The target was a bacterial adenylyl-sulfate kinase.

Target sequence: MTAVQHPTVWLTGLSGAGKTSIALALAQTLKAQGQAVTVLDGDQLRHGLNRDLGFTPEDRHENIRRTAEVARLMNDAGLLVIAAFISPSRADRAMAADIIGAAHFIEVHVSTPLAVCEARDPKGLYEKARAGQIAQFTGVSAPYEAPLAAALTLDAGSLALDESVARICRHLRQRP

Starting binder sequence: SEKYRGKMMVPLEDFNKILAALAEIGETARRRAEETGDQEDYEEVLEGIAEILQFFDDNYVVYAPGQEEEVAALVAD

A model of the two together, with the target as the first chain:
């Protein structure tokens, strides 16, 4: 009577916070341990399942809704899901948790401060947003609502990537 | 048979919930394409849905009420 619990690790945070790096490293680590794992990345899904969605609040809501439905399906199929999405709205993350199921939803706040994300600016997106070339850019012209009670909070500006991954793995091992 | 080996089992009722969720995504994308005229974006969404359906076909066998033991035998073989 083993409960087969394949949860979703939902990484939320600003653009440039480190979500994709953490997701990929975590996936590699879990796969090496024999875990069936898949990554749902916001940028990648916008080239397929979410291709028709922009960055208005309504589109961000639907982006999260579609992703949560797929994550639930993948969990039921026996996969641990790692979702890497800015997901700036608390209401949208709560909706995702409802779809996936609260017992399977592990909210991880990648809390790298805006100043650090903007200084990194790996894709030049903050520079363009400050110049007014990108509308509704989270952290500049649109809000990010930090989680009030995330399962983990990881400041990837001060934590090494390996330590961020280790903390998530430790949390996964200690789940009831 | 190789067709069934290693797959997980899902009751028809639960598989229908999966289909309904994907159908809703497809309908939402269709309505957006009617409003924007962007048929190419809609086609990409449909390809994404098709990939998810292929994932389920690769990993699941659907069983109707009363067929669980019969399908379990096929999956185990």
């Amino acid at each position: 009577m083993t409960a087969v619990q394949h949860p979703t690790v939902w990484l939320t945070g600003l653009s440039g916070a480190g979500k994709t790096s953490i997701a990929l490293a975590l996936a590699q680590t879990l796969k090496a341990q024999g875990q069936a794992v898949t990554v749902l990345d916001g940028d990648q899904l916008r080239h397929g399942l979410n291709r028709d969605l922009g960055f208005t609040p309504e589109d961000r809501h639907e982006n999260i809704r579609r992703t949560a439905e797929v994550a639930r399906l993948m969990n039921d199929a026996g996969l641990l899901v790692i979702a890497a999405f800015i997901s700036p709205s608390r209401a949208d993350r709560a909706m995702a948790a409802d779809i996936i199921g609260a017992a399977h939803f592990i909210e991880v706040h990648v809390s790298t401060p805006l100043a650090v994300c903007e200084a990194r600016d790996p894709k030049g997106l903050y520079e363009k947003a400050r110049a007014g070339q990108i509308a509704q850019f989270t952290g500049v012209s649109a809000p990010y609502e930090a989680p009030l009670a995330a399962a983990l909070t990881l400041d990837a500006g001060s934590l090494a990537l390996d330590e961020s991954v280790a903390r998530i793995c430790r949390h996964l091992r200690q789940r009831p | 048979s190789e067709k069934y080996r290693g797959k997980m089992m899902v009751p028809l009722e639960d598989f229908n919930k999966i289909l309904a969720a994907l159908a809703e995504i497809g309908e939402t994308a269709r309505r957006r394409a009617e409003e924007t005229g962007d048929q190419e974006d809609y086609e990409e969404v449909l390809e994404g849905i098709a990939e998810i359906l292929q994932f389920f076909d690769d990993n699941y066998v659907v069983y109707a009420p009363g067929q669980e033991e019969e399908v379990a035998a096929l999956v185990a073989d």

All structures, and the effect of every mutation, were computed rather than measured.

The first variant changed Glu44 to Leu in the binder's second helix and was predicted to bind about as well as the starting design. Leucine lay against target Arg51 as glutamate had, suggesting that the acidic group added little there. The starting design remained the incumbent, the best design so far and the parent of the next variant.

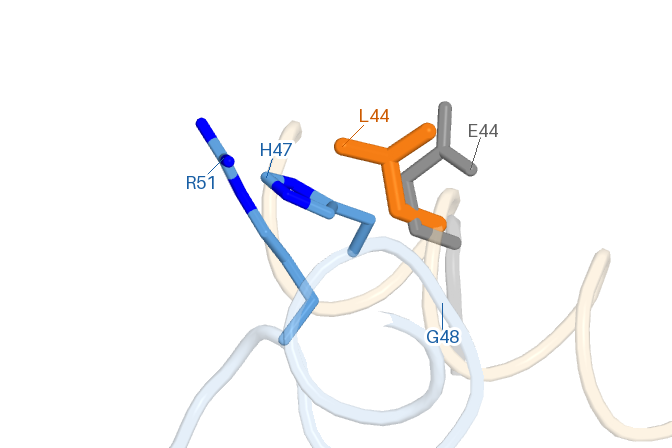
Glu44 to Leu beside target His47, Gly48 and Arg51, with the old side chain in gray, the new one in orange and target residues in blue. Each close-up shows one of several predicted models, with close polar atoms joined by dashes; the description keeps to bonds found in a majority of the models.

After mutation of Glu44 to Lys, predicted affinity stood far above that of the incumbent. Lysine also rested on target Arg51, bringing two positive charges together, while binder Met8 lost its contact with target Gly78. These contacts did not explain the gain. Lys44 was carried forward.

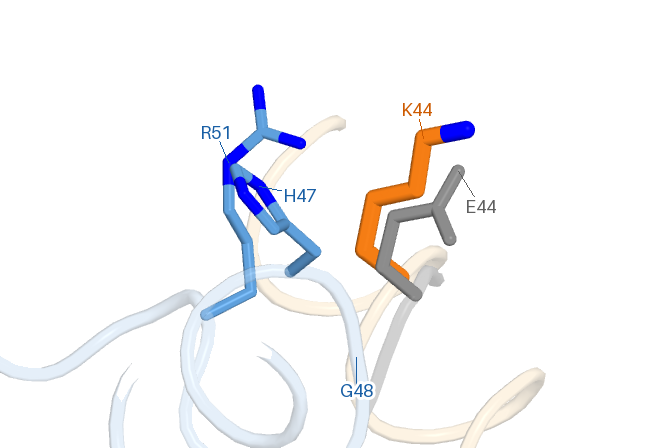
Glu44 to Lys, shown with target His47, Gly48 and Arg51.

With Arg32 changed to His in the binder's first helix, affinity was expected to decrease. Arginine had formed salt bridges with target Asp52 and Asp59, hydrogen-bonded to the Asp52 backbone and touched Leu53, although it lay near the like charge of Arg66. The shorter, largely neutral histidine touched and hydrogen-bonded to Asp52 alone. The lost salt bridges may have mattered in this background, but contacts also shifted elsewhere, leaving the cause uncertain.

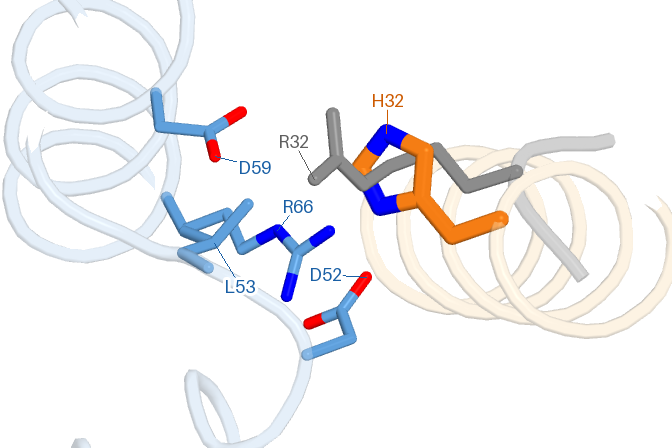
Arg32 to His among target Asp52, Leu53, Asp59 and Arg66.

Mutation of Ile18 to Phe, also in the first helix, was classed as compromising predicted affinity. Both side chains met target Leu73, but binder Ala21 lost its touch on that residue and binder Tyr60 parted from target Leu79, while other contacts formed. The larger ring may have altered how this variant sat on the target.

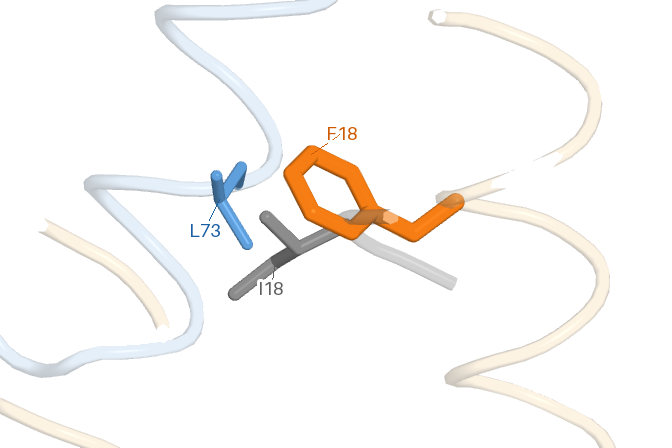
Ile18 to Phe next to target Leu73.

The double mutant carrying Ile52 to Thr in the second helix and Tyr60 to Leu in the second strand was predicted to bind far less avidly than the incumbent. Ile52 had contacted the hydrophobic target residues Leu49 and Val70, while Tyr60 had lain against target Ala77 and Leu79 and hydrogen-bonded to the Ala77 backbone. The variant could not be placed reliably. Threonine is smaller and more polar than isoleucine, and a leucine side chain cannot hydrogen-bond, so either mutation could have been responsible.

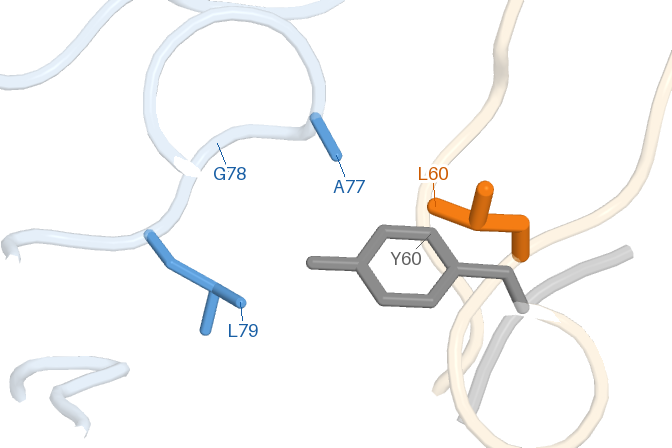
Tyr60 to Leu, shown with target Ala77, Gly78 and Leu79.

Computed affinity after mutation of Leu22 to Lys, in the first helix, fell far below the incumbent's. Leucine had only grazed target Val70, and the new complex was too uncertain to interpret. A charge may have been poorly tolerated beside that hydrophobic surface, or may have disturbed the binder's own packing.

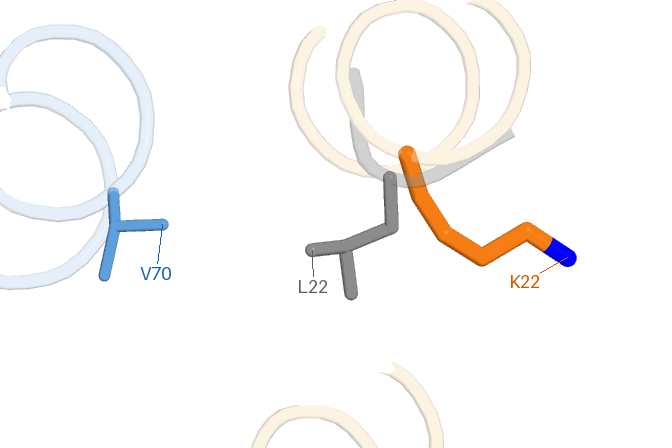
Leu22 to Lys near target Val70.

On mutation of Asp14 to Ile in the first helix, affinity was expected to increase greatly. Aspartate had made no consistent target contact, whereas isoleucine rested against target Asp76. Binder Val10 and Ile25 also gained contacts with target Ala77 and Leu49, respectively. Replacing an acid near another acid plausibly relieved repulsion while adding packing surface. This variant, carrying Ile14 and Lys44, became the incumbent.

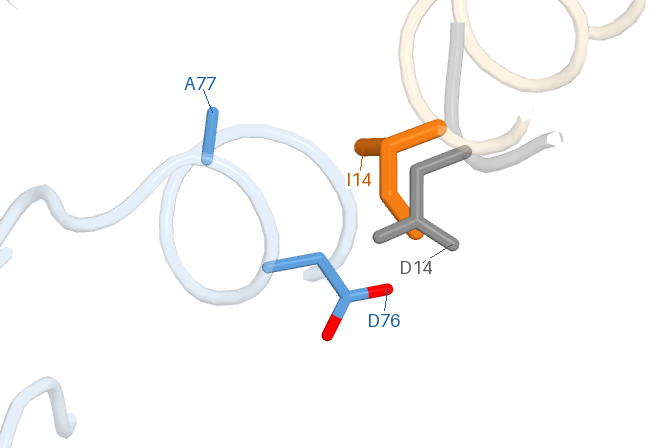
Asp14 to Ile beside target Asp76 and Ala77.

Pairing Met9 to Tyr, in the first strand, with Arg32 to Tyr severely compromised predicted affinity. Met9 had scarcely reached target Ala77, whereas Arg32 had bridged target Asp52 and Asp59. No dependable binding geometry emerged. A bulky, neutral ring may have suited that acidic site poorly, but the two mutations were not tested separately.

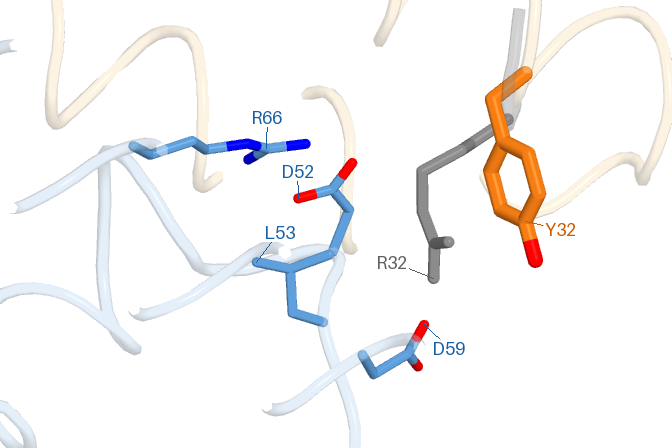
Arg32 to Tyr, superimposed on the earlier design's pose, with target Asp52, Leu53, Asp59 and Arg66.

The Asp41 to Ala mutant, altered in the second helix, was expected to bind much as the incumbent did. Alanine preserved the packing against target Arg51 and Asp52 but gave up a salt bridge to Arg51. That ion pair therefore appeared dispensable, as is common where water competes for charged groups. The incumbent kept Asp41.

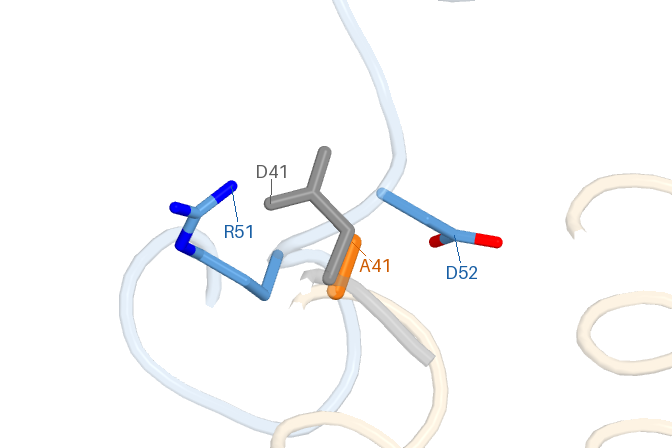
Asp41 to Ala alongside target Arg51 and Asp52.

When Leu12 to Arg, in the first helix, accompanied Asp41 to Ala, modelled affinity stood about level with the incumbent's. Neither residue at position 12 engaged the target consistently. Ala41 again touched target Arg51 and Asp52, and this time binder Glu40 also lost its salt bridge to Arg51, further suggesting that charge pairing there counted for little. Neither mutation was retained.

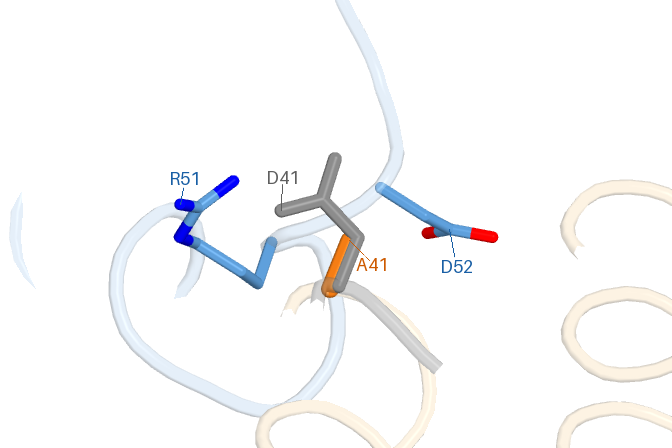
Asp41 to Ala in the double mutant, with target Arg51 and Asp52.

With Ile18 to Phe and Ile52 to Leu introduced together, affinity was predicted to stay roughly where it was. Phe18 maintained the contact with target Leu73, and Leu52 reached target Leu49 and Val70, where the incumbent's isoleucine touched only Leu49. Leucine may have offset the earlier cost of phenylalanine, although the background had also acquired Ile14 in the meantime. The incumbent was unchanged.

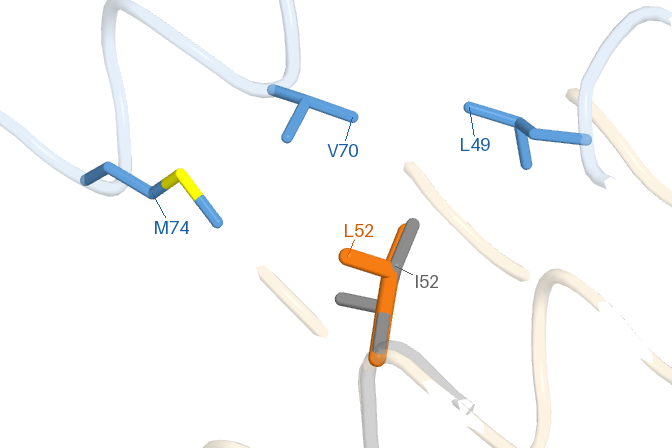
Ile52 to Leu among target Leu49, Val70 and Met74.

Two first-helix mutations, Ile18 to Val and Ile25 to Gln, together placed predicted affinity in the severely compromised class. Ile18 had contacted target Leu73, and Ile25 target Leu49 and Arg66; their replacements could not be positioned with confidence. Shortening one hydrophobic side chain, making the other polar, or both could have undermined this face of the helix.

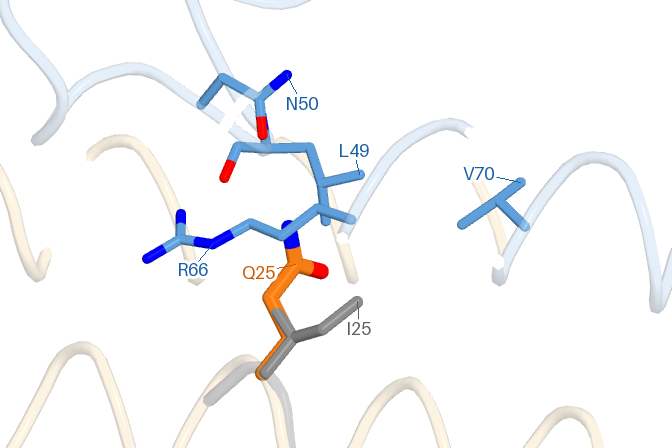
Ile25 to Gln, overlaid on the earlier design's pose, with target Leu49, Asn50, Arg66 and Val70.

The Val10 to Arg mutant, altered in the first strand, was predicted to bind much less avidly than the incumbent. Packing against target Ala77 gave way to a hydrogen bond with its backbone. Binder Met8, Ile14 and Ile25 also lost their respective contacts with target Leu79, Asp76 and Leu49. The new bond apparently could not repay the packing lost in accommodating a long, charged side chain.

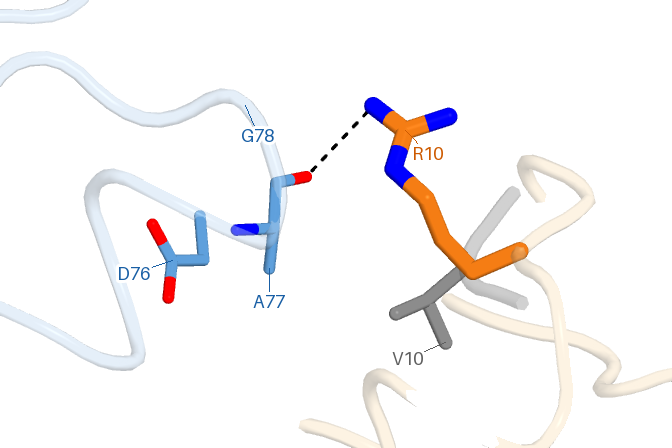
Val10 to Arg beside target Asp76, Ala77 and Gly78.

After Ile18 to Leu and Ala21 to Val, about one turn apart in the first helix, computed affinity stood above the incumbent's. Leu18 preserved the contact with target Leu73, and Val21 packed against both Glu69 and Leu73, where alanine had merely brushed the latter. Binder Lys17 also reached Leu73. Fuller coverage of this leucine plausibly helped, despite binder Glu24 approaching the like charge of target Glu62. Neither mutation could be credited alone, and both passed into the new incumbent.

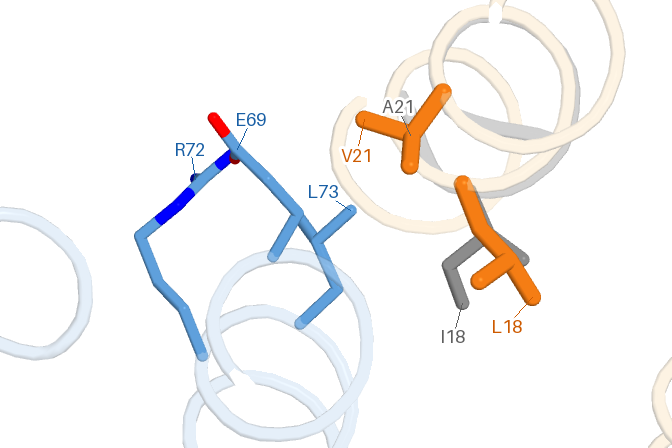
Ala21 to Val and Ile18 to Leu, with target Glu69, Arg72 and Leu73.

With Ile25 changed to Tyr and second-helix Phe55 to Leu, affinity was expected to decrease sharply. Ile25 had lain against target Leu49 and Arg66, and Phe55 against target Leu79. The variant yielded no trustworthy complex, so crowding by tyrosine and loss of the phenylalanine's broad surface both remained possible explanations.

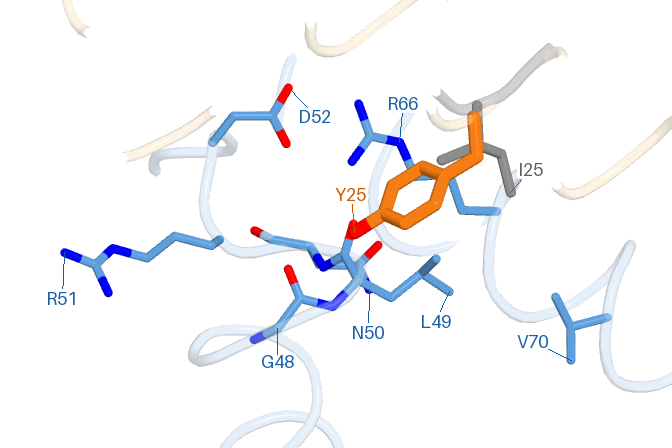
Ile25 to Tyr, superimposed on the earlier design's pose, with nearby target residues including Leu49, Asp52, Arg66 and Val70.

Mutation of Arg32 to Asn left predicted affinity essentially unaltered. Asparagine hydrogen-bonded to target Asp52, forfeiting both salt bridges but removing a positive charge from beside target Arg66. Binder Ala29 and Val45 gained contacts with target Asp52 and Arg51, respectively, which may have compensated. Arginine thus seemed inessential in this background, though the contacts did not fully explain why histidine had fared worse earlier. The incumbent kept Arg32.

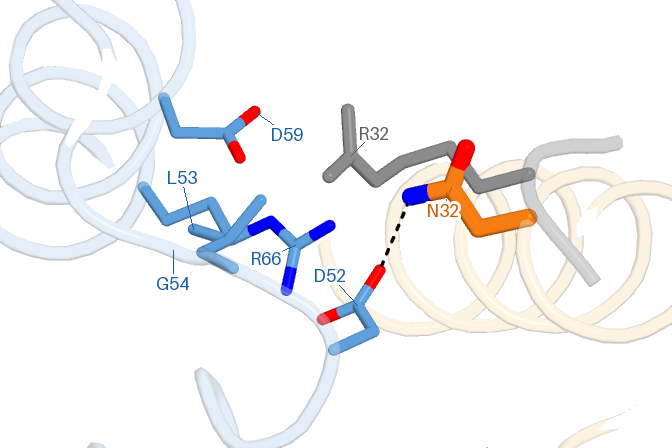
Arg32 to Asn among target Asp52, Leu53, Gly54, Asp59 and Arg66.

The best design overall combined Asp14 to Ile, Ile18 to Leu, Ala21 to Val and Glu44 to Lys. Its interface was modelled with confidence, and it was predicted to bind far better than the starting design.

Final binder sequence: SEKYRGKMMVPLEIFNKLLAVLAEIGETARRRAEETGDQEDYEKVLEGIAEILQFFDDNYVVYAPGQEEEVAALVAD

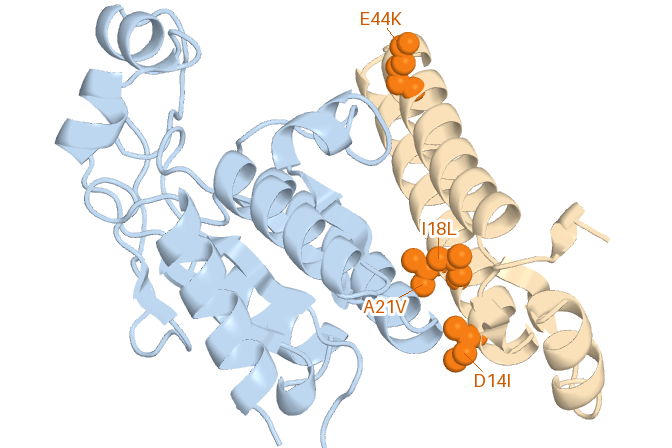
The whole final complex, with the target in pale blue, the binder in pale orange and side chains that differ from the start as orange spheres.

Taken together, the predictions favored a binder that covered the target's Leu49, Val70, Leu73, Ala77 and Leu79 with hydrophobic side chains. On the first strand and helix these were aliphatic: Val10 against target Ala77, Leu18 and Val21 around Leu73, and Ile25 against Leu49 and Arg66, with isoleucine much preferred to aspartate at position 14, beside target Asp76. Binder Ile52 and the aromatic Phe55, Phe56 and Tyr60 completed the surface, although the evidence for positions 21, 25, 52, 55 and 60 came from paired mutations, and Phe56 was never varied.

In the polar part of the interface, the predictions accepted arginine or asparagine at binder position 32, facing target Asp52, placed little value on salt bridges to target Arg51, and favored lysine at binder position 44 for no evident structural reason. They argued against arginine at position 10, lysine at 22, histidine at 32 and phenylalanine introduced alone at 18, and against the combinations that put glutamine or tyrosine at 25, tyrosine at both 9 and 32, or threonine at 52 with leucine at 60.